# Varying a nanobody against a RelE/ParE family toxin

The target, a bacterial type II toxin-antitoxin system RelE/ParE family toxin: MYELEWLPEAVEDLSRLDRPVAQRIFDKMRWLAENFEQVTPEPLRGEWRGVYKLRVGPYRVLYTVDRENRRITVHLVGHRRDVYRR

The starting nanobody, numbered sequentially rather than by an antibody scheme: EVQLLESGGGEVQPGGSLRLSCAASGFTFRNRPMSWYRQAPGKQREWVSTISYSGFALYAESVKGRFTISRDNAKNTLYLQMSSLRAEDTAVYYCATRERLNRLPIGGVPFYWGQGTLVTVKP

Folding the sequences together gives this model.
């Protein structure tokens, strides 16, 4: 089981979403951390190399993984139209 | 210069309560999300909680339902109300904030940390 850390920017991002949407994103991210060894992460390319995405409806959660320390760090949450322009 | 000073640590019995405070200066406190981290002896520092500038909070699973993060923007102070304390909560607790948001946080924007305050929950 991986520990889950939410960086300040990601917490701010969640705070701007409707509560049910924020809850679904949080719950799916928790599920990912609990099951990470059984998941094939979706990597990003180019300038986002080293970052993974999790899809939650029209939203994307951008995270990094420290496999040595078994930690997942959430950097950003946003709508697919906007998140990559940040 | 960013300065963070934690206080309120001490010894408590299991099931007890403590309230930690963090006095902040050197930045516009009301515009920054703030975090608590902790480090037990021999362990890596772990995230406890973060509160947005508007008061929205997230918690590590290990403390959810027992700890409450809050902030007083008029006093530039961050709080952590801890209840139902357990032996595994024994740690040095740190107040933290980040320098500034970066569009591409790969490699990280540095955190600023306080000196820490020790919480000891007796066995």
């Amino acid at each position: 089981m991986y520990e889950l850390e939410w960086l300040p920017e990601a917490v701010e991002d969640l705070s701007r979403l409707d509560r049910p949407v924020a809850q679904r994103i949080f719950d799916k991210m928790r599920w990912l951390a609990e099951n990470f060894e059984q998941v094939t992460p979706e990597p990003l390319r180019g300038e986002w190399r080293g970052v993974y995405k999790l899809r939650v409806g029209p939203y994307r959660v951008l995270y990094t993984v420290d496999r040595e320390n078994r930690r997942i760090t959430v950097h950003l949450v946003g709508h697919r139209r906007d998140v990559y322009r940040r | 210069e960013v300065q963070l000073l934690e206080s309120g640590g001490g010894e408590v019995q299991p099931g007890g309560s403590l309230r930690l405070s963090c006095a902040a200066s050197g930045f516009t406190f009301r515009n920054r999300p703030m975090s608590w981290y902790r480090q037990a002896p021999g362990k890596q520092r772990e995230w406890v909680s973060t509160i947005s500038y508007s008061g929205f909070a997230l918690y590590a699973e290990s403390v959810k339902g027992r700890f409450t993060i809050s902030r007083d923007n008029a006093k530039n102070t961050l709080y952590l109300q801890m209840s139902s304390l357990r032996a595994e909560d024994t740690a040095v607790y740190y107040c933290a904030t980040r320098e500034r948001l970066n569009r591409l946080p790969i490699g990280g924007v540095p955190f600023y940390w306080g000196q820490g305050t020790l919480v000891t929950v007796k066995p």

The site centred on a target strand carrying Glu5 and Trp6 and the following helix, which presented nonpolar Pro8, Val11 and Leu14 beside acidic Glu9 and Glu12. The nanobody's framework lay against the strand and its CDR loops covered the helix, with CDR3 also reaching the target's Trp48, Arg85 and Arg86. All structures and effects on binding here were computed, not measured.

## Pro33 to Ala and Leu101 to Arg

Binder Pro33, in CDR1, rested on target Pro8 and Glu12, while Leu101, in CDR3, touched target Glu9. With both mutations in place, predicted binding rose sharply.

Ala33 kept proline's contacts, Arg101 formed a salt bridge with Glu9, and binder Leu104 gained a backbone hydrogen bond to target Arg86. Charge pairing plausibly helped, but neither mutation was tested alone. This variant became the parent, the best design so far, on which further mutations were made.

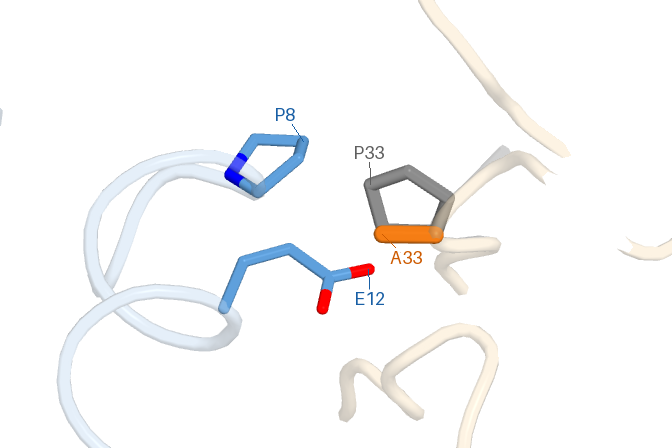
Pro33 to Ala, with the old side chain gray, the new one orange, and target Pro8 and Glu12 blue. These views use one predicted model apiece and draw its polar contacts as dashes; the text counts only contacts that most of the models share.

## Phe56 to Val and Leu58 to Asn

In CDR2, Phe56 covered target Val11, Leu14, Ser15 and Arg19, and Leu58 met target Trp6, Val11 and Phe26. The pair's predicted effect was to weaken binding greatly.

The variant could not be placed reliably on the target. Shrinking one side chain and making the other polar probably left this largely hydrophobic patch poorly covered.

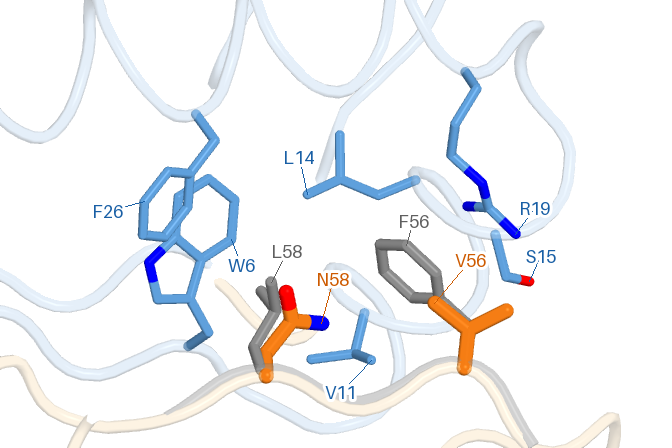
Phe56 to Val and Leu58 to Asn, laid onto the parent's pose near target Trp6, Val11, Leu14 and Phe26.

## Ser52 to Leu

CDR2's Ser52 only grazed target Val11, Glu12 and Ser15. Against the parent, the leucine variant lost heavily on predicted affinity.

No dependable complex emerged. Serine may occupy a gap too narrow for leucine, since light contact need not mean spare room.

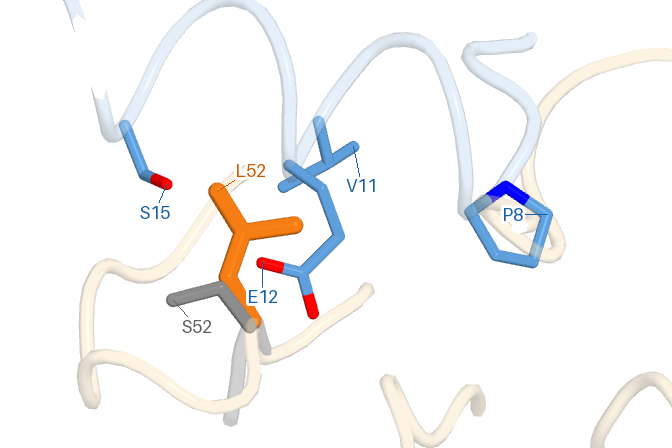
Ser52 to Leu, overlaid on the parent's pose beside target Val11, Glu12 and Ser15.

## Phe56 to Ile

This mutation replaced the binder ring that spanned target Val11, Leu14, Ser15 and Arg19. The computed result was a large step back from the parent.

Ile56 touched only Ser15, and CDR3 lost contacts with target Glu9 and Arg86. Isoleucine is hydrophobic but branches close to the backbone, a shape that apparently suited this helix poorly.

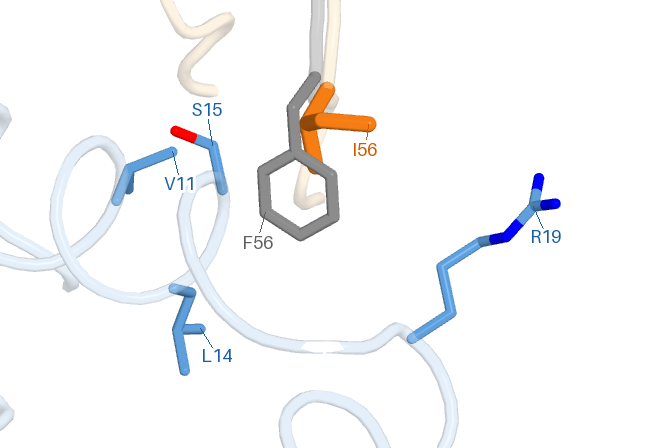
Phe56 to Ile with target Val11, Leu14, Ser15 and Arg19.

## Arg98 to His

Arg98, in CDR3, lay against target Pro8 and formed a salt bridge with Glu9. With histidine there, predicted binding fell.

His98 retained only Pro8. Binder Gln44 and Thr50 gained hydrogen bonds, but Leu104 lost its bond to target Arg86. The missing charge or an awkwardly fitting ring could have been responsible, and this variant could not distinguish them.

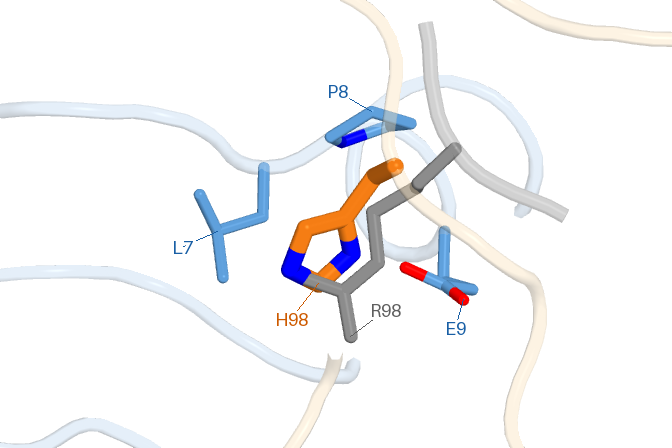
Arg98 to His with target Leu7, Pro8 and Glu9.

## Phe56 to Leu and Arg98 to Tyr

Binder Phe56 covered the target patch around Val11 and Leu14, while Arg98 met target Pro8 and Glu9. Together, the mutations weakened modelled binding severely.

Leu56 reached only Leu14 and Ser15. Tyr98 kept arginine's packing but traded the salt bridge for a hydrogen bond to Glu9's backbone. Despite gains elsewhere, contacts with target Asn69, Arg71 and Arg86 were lost, suggesting that the whole binder had shifted.

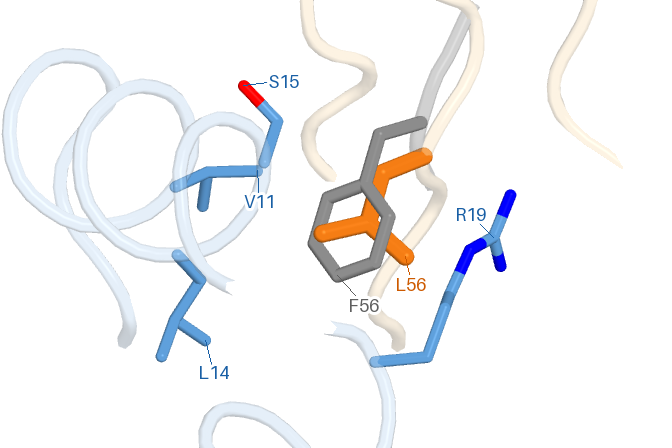
Phe56 to Leu with target Val11, Leu14, Ser15 and Arg19.

## Ala33 to Asp and Ser35 to Arg

In CDR1, Ala33 sat against target Pro8 and Glu12, and Ser35 brushed Pro8. This variant trailed the parent by far in predicted affinity.

Its binding geometry was uncertain. Aspartate may have been repelled by Glu12, arginine may have crowded Pro8, or both.

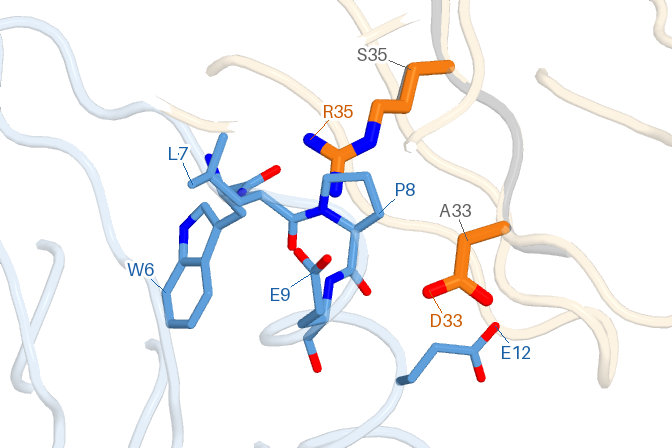
Ala33 to Asp and Ser35 to Arg, laid onto the parent's pose near target Pro8, Glu9 and Glu12.

## Arg98 to Tyr

Binder Arg98, the partner of target Pro8 and Glu9, now became tyrosine with Phe56 intact. The prediction was a regression from the parent.

Tyr98 touched only Pro8, and binder Leu104 again lost its bond to target Arg86, so a ring here may disturb CDR3. The setback was smaller than with Leu56 included, implying that leucine had added to that pair's cost.

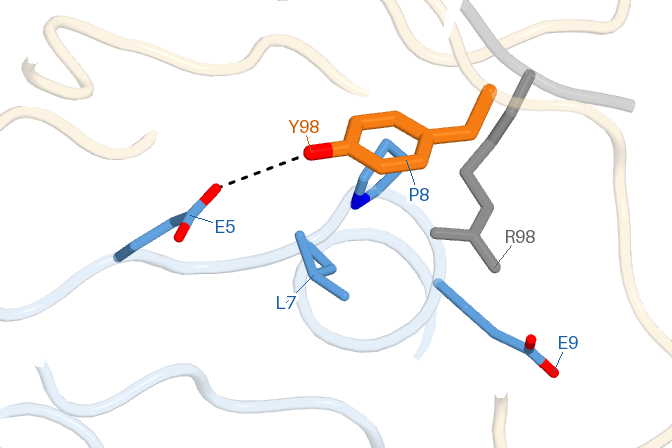
Arg98 to Tyr with target Glu5, Leu7, Pro8 and Glu9.

## Thr50 to Met and Phe111 to Trp

CDR2's Thr50 touched target Val11, and CDR3's Phe111 leaned on target Leu7 and Pro8. With both enlarged, expected binding dropped steeply.

There was no trustworthy pose to inspect. Overfilling the interface was a likely cause, though neither mutation could be singled out.

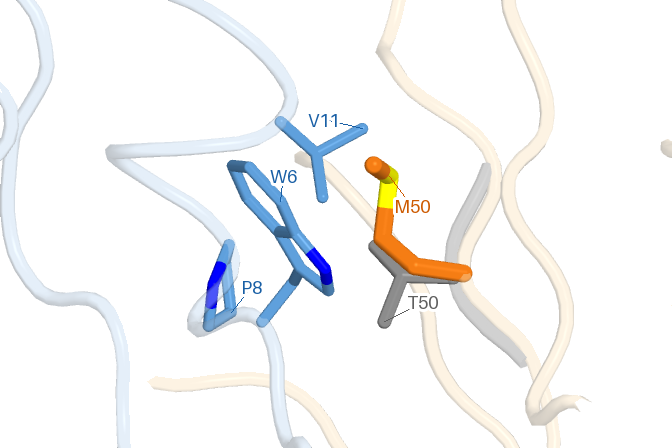
Thr50 to Met, overlaid on the parent's pose beside target Trp6, Pro8 and Val11.

## Tyr53 to Ser

Tyr53, in CDR2, lay against target Glu12 and hydrogen-bonded to it through its own backbone. The change to serine was predicted to strengthen binding.

Ser53 kept that bond and added another from its side chain. Binder Ala33, Gln44 and Thr50 also gained hydrogen bonds, to target Glu12, Asn69 and Trp6 respectively. A hydroxyl near the backbone probably served the carboxylate better than a bulky ring. This variant became the parent.

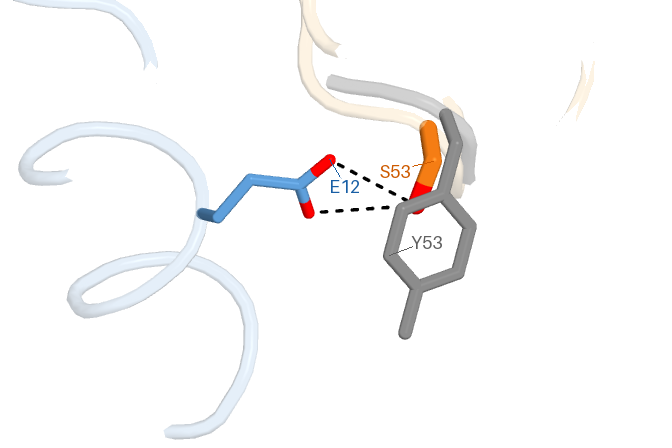
Tyr53 to Ser with target Glu12.

## Arg32 to His

CDR1's Arg32 made only glancing contact with target Glu12. Against the new parent, the histidine variant roughly tied on predicted affinity.

His32 was equally peripheral, which probably explained the tolerance, although contacts elsewhere with target Trp6 and Arg86 were lost. The parent kept Arg32.

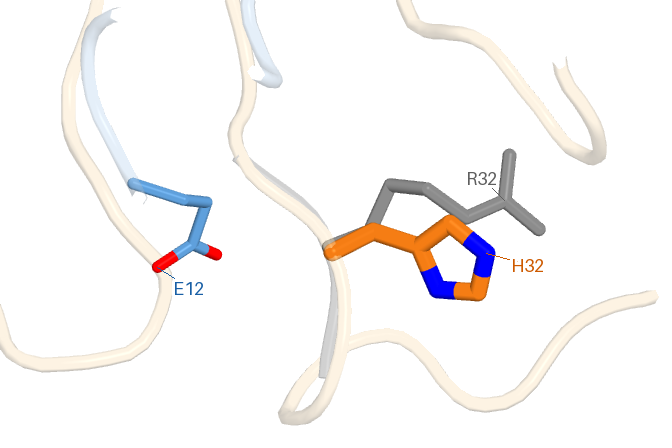
Arg32 to His with target Glu12.

## Phe56 to Leu

Binder Phe56 still spanned target Val11, Leu14, Ser15 and Arg19 when leucine was tried alone. The computed result was essentially no change.

Leu56 held Leu14 and Ser15, while hydrogen bonds elsewhere to target Asn69 and Arg85 disappeared. Reaching Leu14, which isoleucine had missed, may have been enough. Leucine had seemed costly alongside Tyr98 in the earlier parent, so its effect probably depended on context. Phe56 stayed.

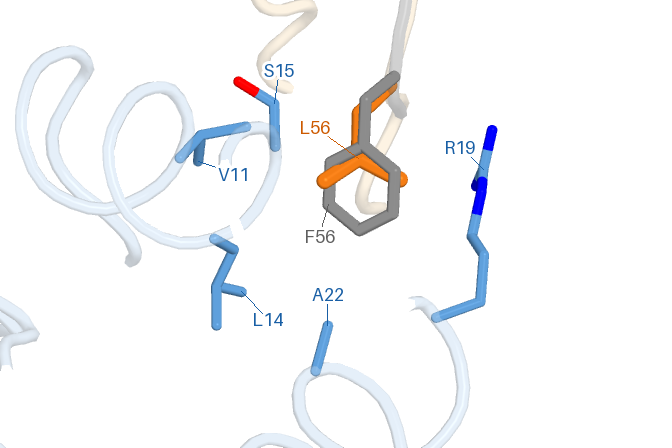
Phe56 to Leu with target Val11, Leu14, Ser15, Arg19 and Ala22.

## Thr50 to Tyr and Gly107 to Tyr

Binder Thr50 touched target Val11 and hydrogen-bonded to the backbone of Trp6, whereas CDR3's Gly107 had no lasting target contact. With tyrosine at both positions, predicted binding plunged.

The complex could not be modelled with confidence. Both variants that enlarged Thr50 fared this way, consistent with a tight space, but each carried another mutation. Here, losing glycine could also have distorted CDR3.

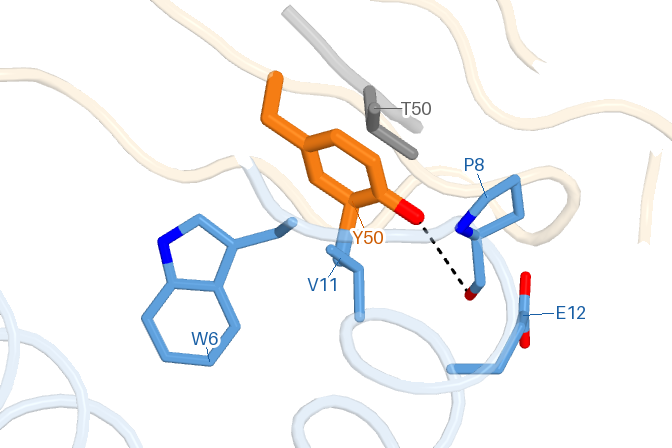
Thr50 to Tyr with target Trp6, Pro8, Val11 and Glu12.

## Phe56 to Asp

A short, charged side chain replaced the binder ring over target Val11, Leu14, Ser15 and Arg19. Its modelled effect was to weaken binding.

Asp56 contacted only Ser15, hydrogen-bonding to it, as binder Ser52 and Ser54 now did too. Contacts with target Asn69, Arg85 and Arg86 were lost. The new bonds apparently could not make up for uncovering the nonpolar patch.

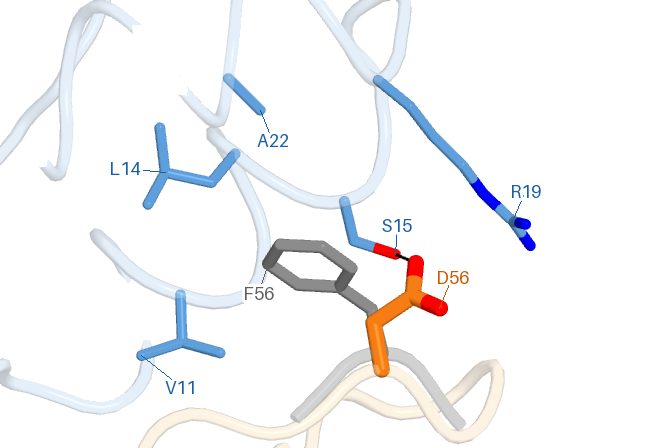
Phe56 to Asp with target Val11, Leu14, Ser15 and Arg19.

## Ser52 to Arg and Leu58 to His

Binder Ser52 now nestled against target Val11 and Glu12, and Leu58 against target Trp6, Val11 and Phe26. The variant lost to the parent by a wide margin in predicted affinity.

No convincing pose was found. Arginine, like leucine before it, may have been too large for position 52, while histidine brought polarity to a hydrophobic patch.

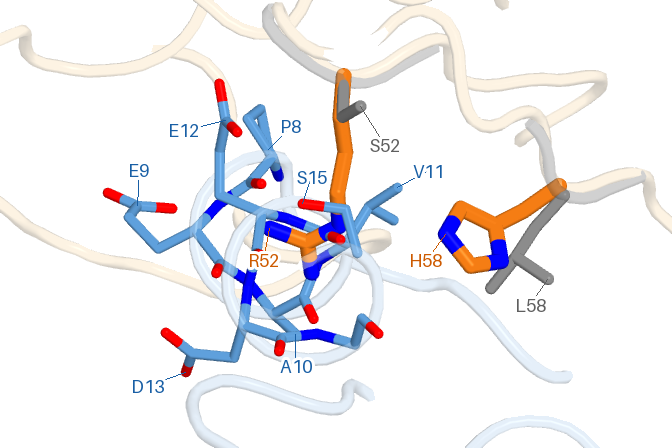
Ser52 to Arg and Leu58 to His, laid onto the parent's pose near target Val11, Glu12 and Ser15.

## Arg98 to Val

Binder Arg98 still touched target Pro8 and paired with Glu9. For valine, the prediction was no appreciable change from the parent.

Val98 kept only Pro8, so the salt bridge was evidently dispensable here. Histidine and tyrosine may therefore have suffered from their shape, although they were tested in a different parent. Arg98 was retained.

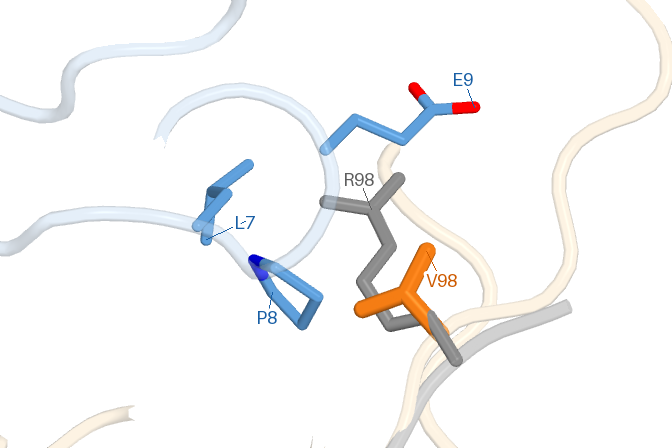
Arg98 to Val with target Leu7, Pro8 and Glu9.

## Gly108 to Ala

Gly108, in CDR3, made no persistent contact with the target. With alanine in place, predicted binding rose.

Ala108 made none either, so direct contact did not explain the gain. Binder Trp47 gained a hydrogen bond to target Trp6, and binder Arg101 gained bonds to target Glu9 and Arg86. Arg98's salt bridge was lost, along with contacts to target Asn69 and Trp48. Alanine, being less flexible, may have steadied a favorable loop shape. The mutation was kept.

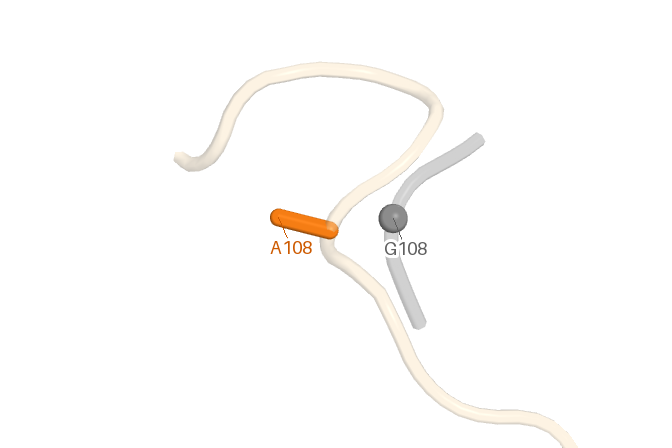
Gly108 to Ala, with no target residue near enough to draw.

## What this target wants from a binder

The best design combined Pro33 to Ala, Tyr53 to Ser, Leu101 to Arg and Gly108 to Ala. Its interface was confidently modelled, and its predicted binding far exceeded the starting nanobody's.

Its sequence: EVQLLESGGGEVQPGGSLRLSCAASGFTFRNRAMSWYRQAPGKQREWVSTISSSGFALYAESVKGRFTISRDNAKNTLYLQMSSLRAEDTAVYYCATRERRNRLPIGAVPFYWGQGTLVTVKP

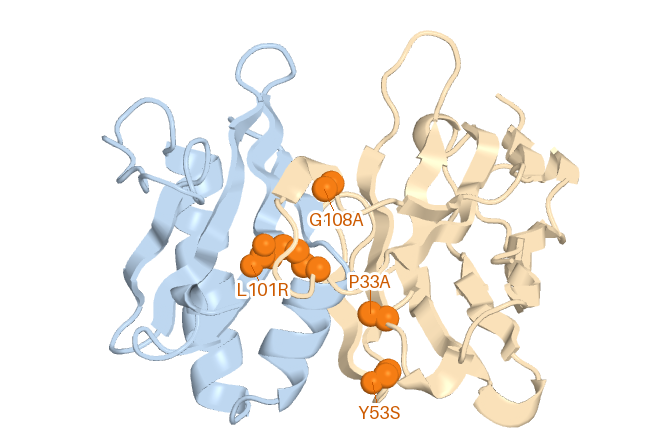
The final complex, with the target pale blue, the binder pale orange and side chains that differ from the start as orange spheres.

The predictions favored hydrophobic cover from binder Phe56 and Leu58 over target Trp6, Val11, Leu14 and Phe26. Around target Glu12, they favored small residues: Ala33, Ser52 and a hydrogen-bonding Ser53. In CDR3, the preferred design had Ala108 and Arg101, the latter ending with hydrogen bonds and packing against target Trp48 instead of a salt bridge. Framework Tyr37, Gln44, Trp47 and Glu61 engaged target Glu5, Arg71, Trp6 and Arg30 respectively, but were never varied.

The predictions argued against isoleucine or aspartate at binder position 56, bulk at 52 and rings at 98. Less firmly, because the evidence came from paired mutations, they also disfavored large side chains at 35 and 50, an acid at 33 and polar residues at 58.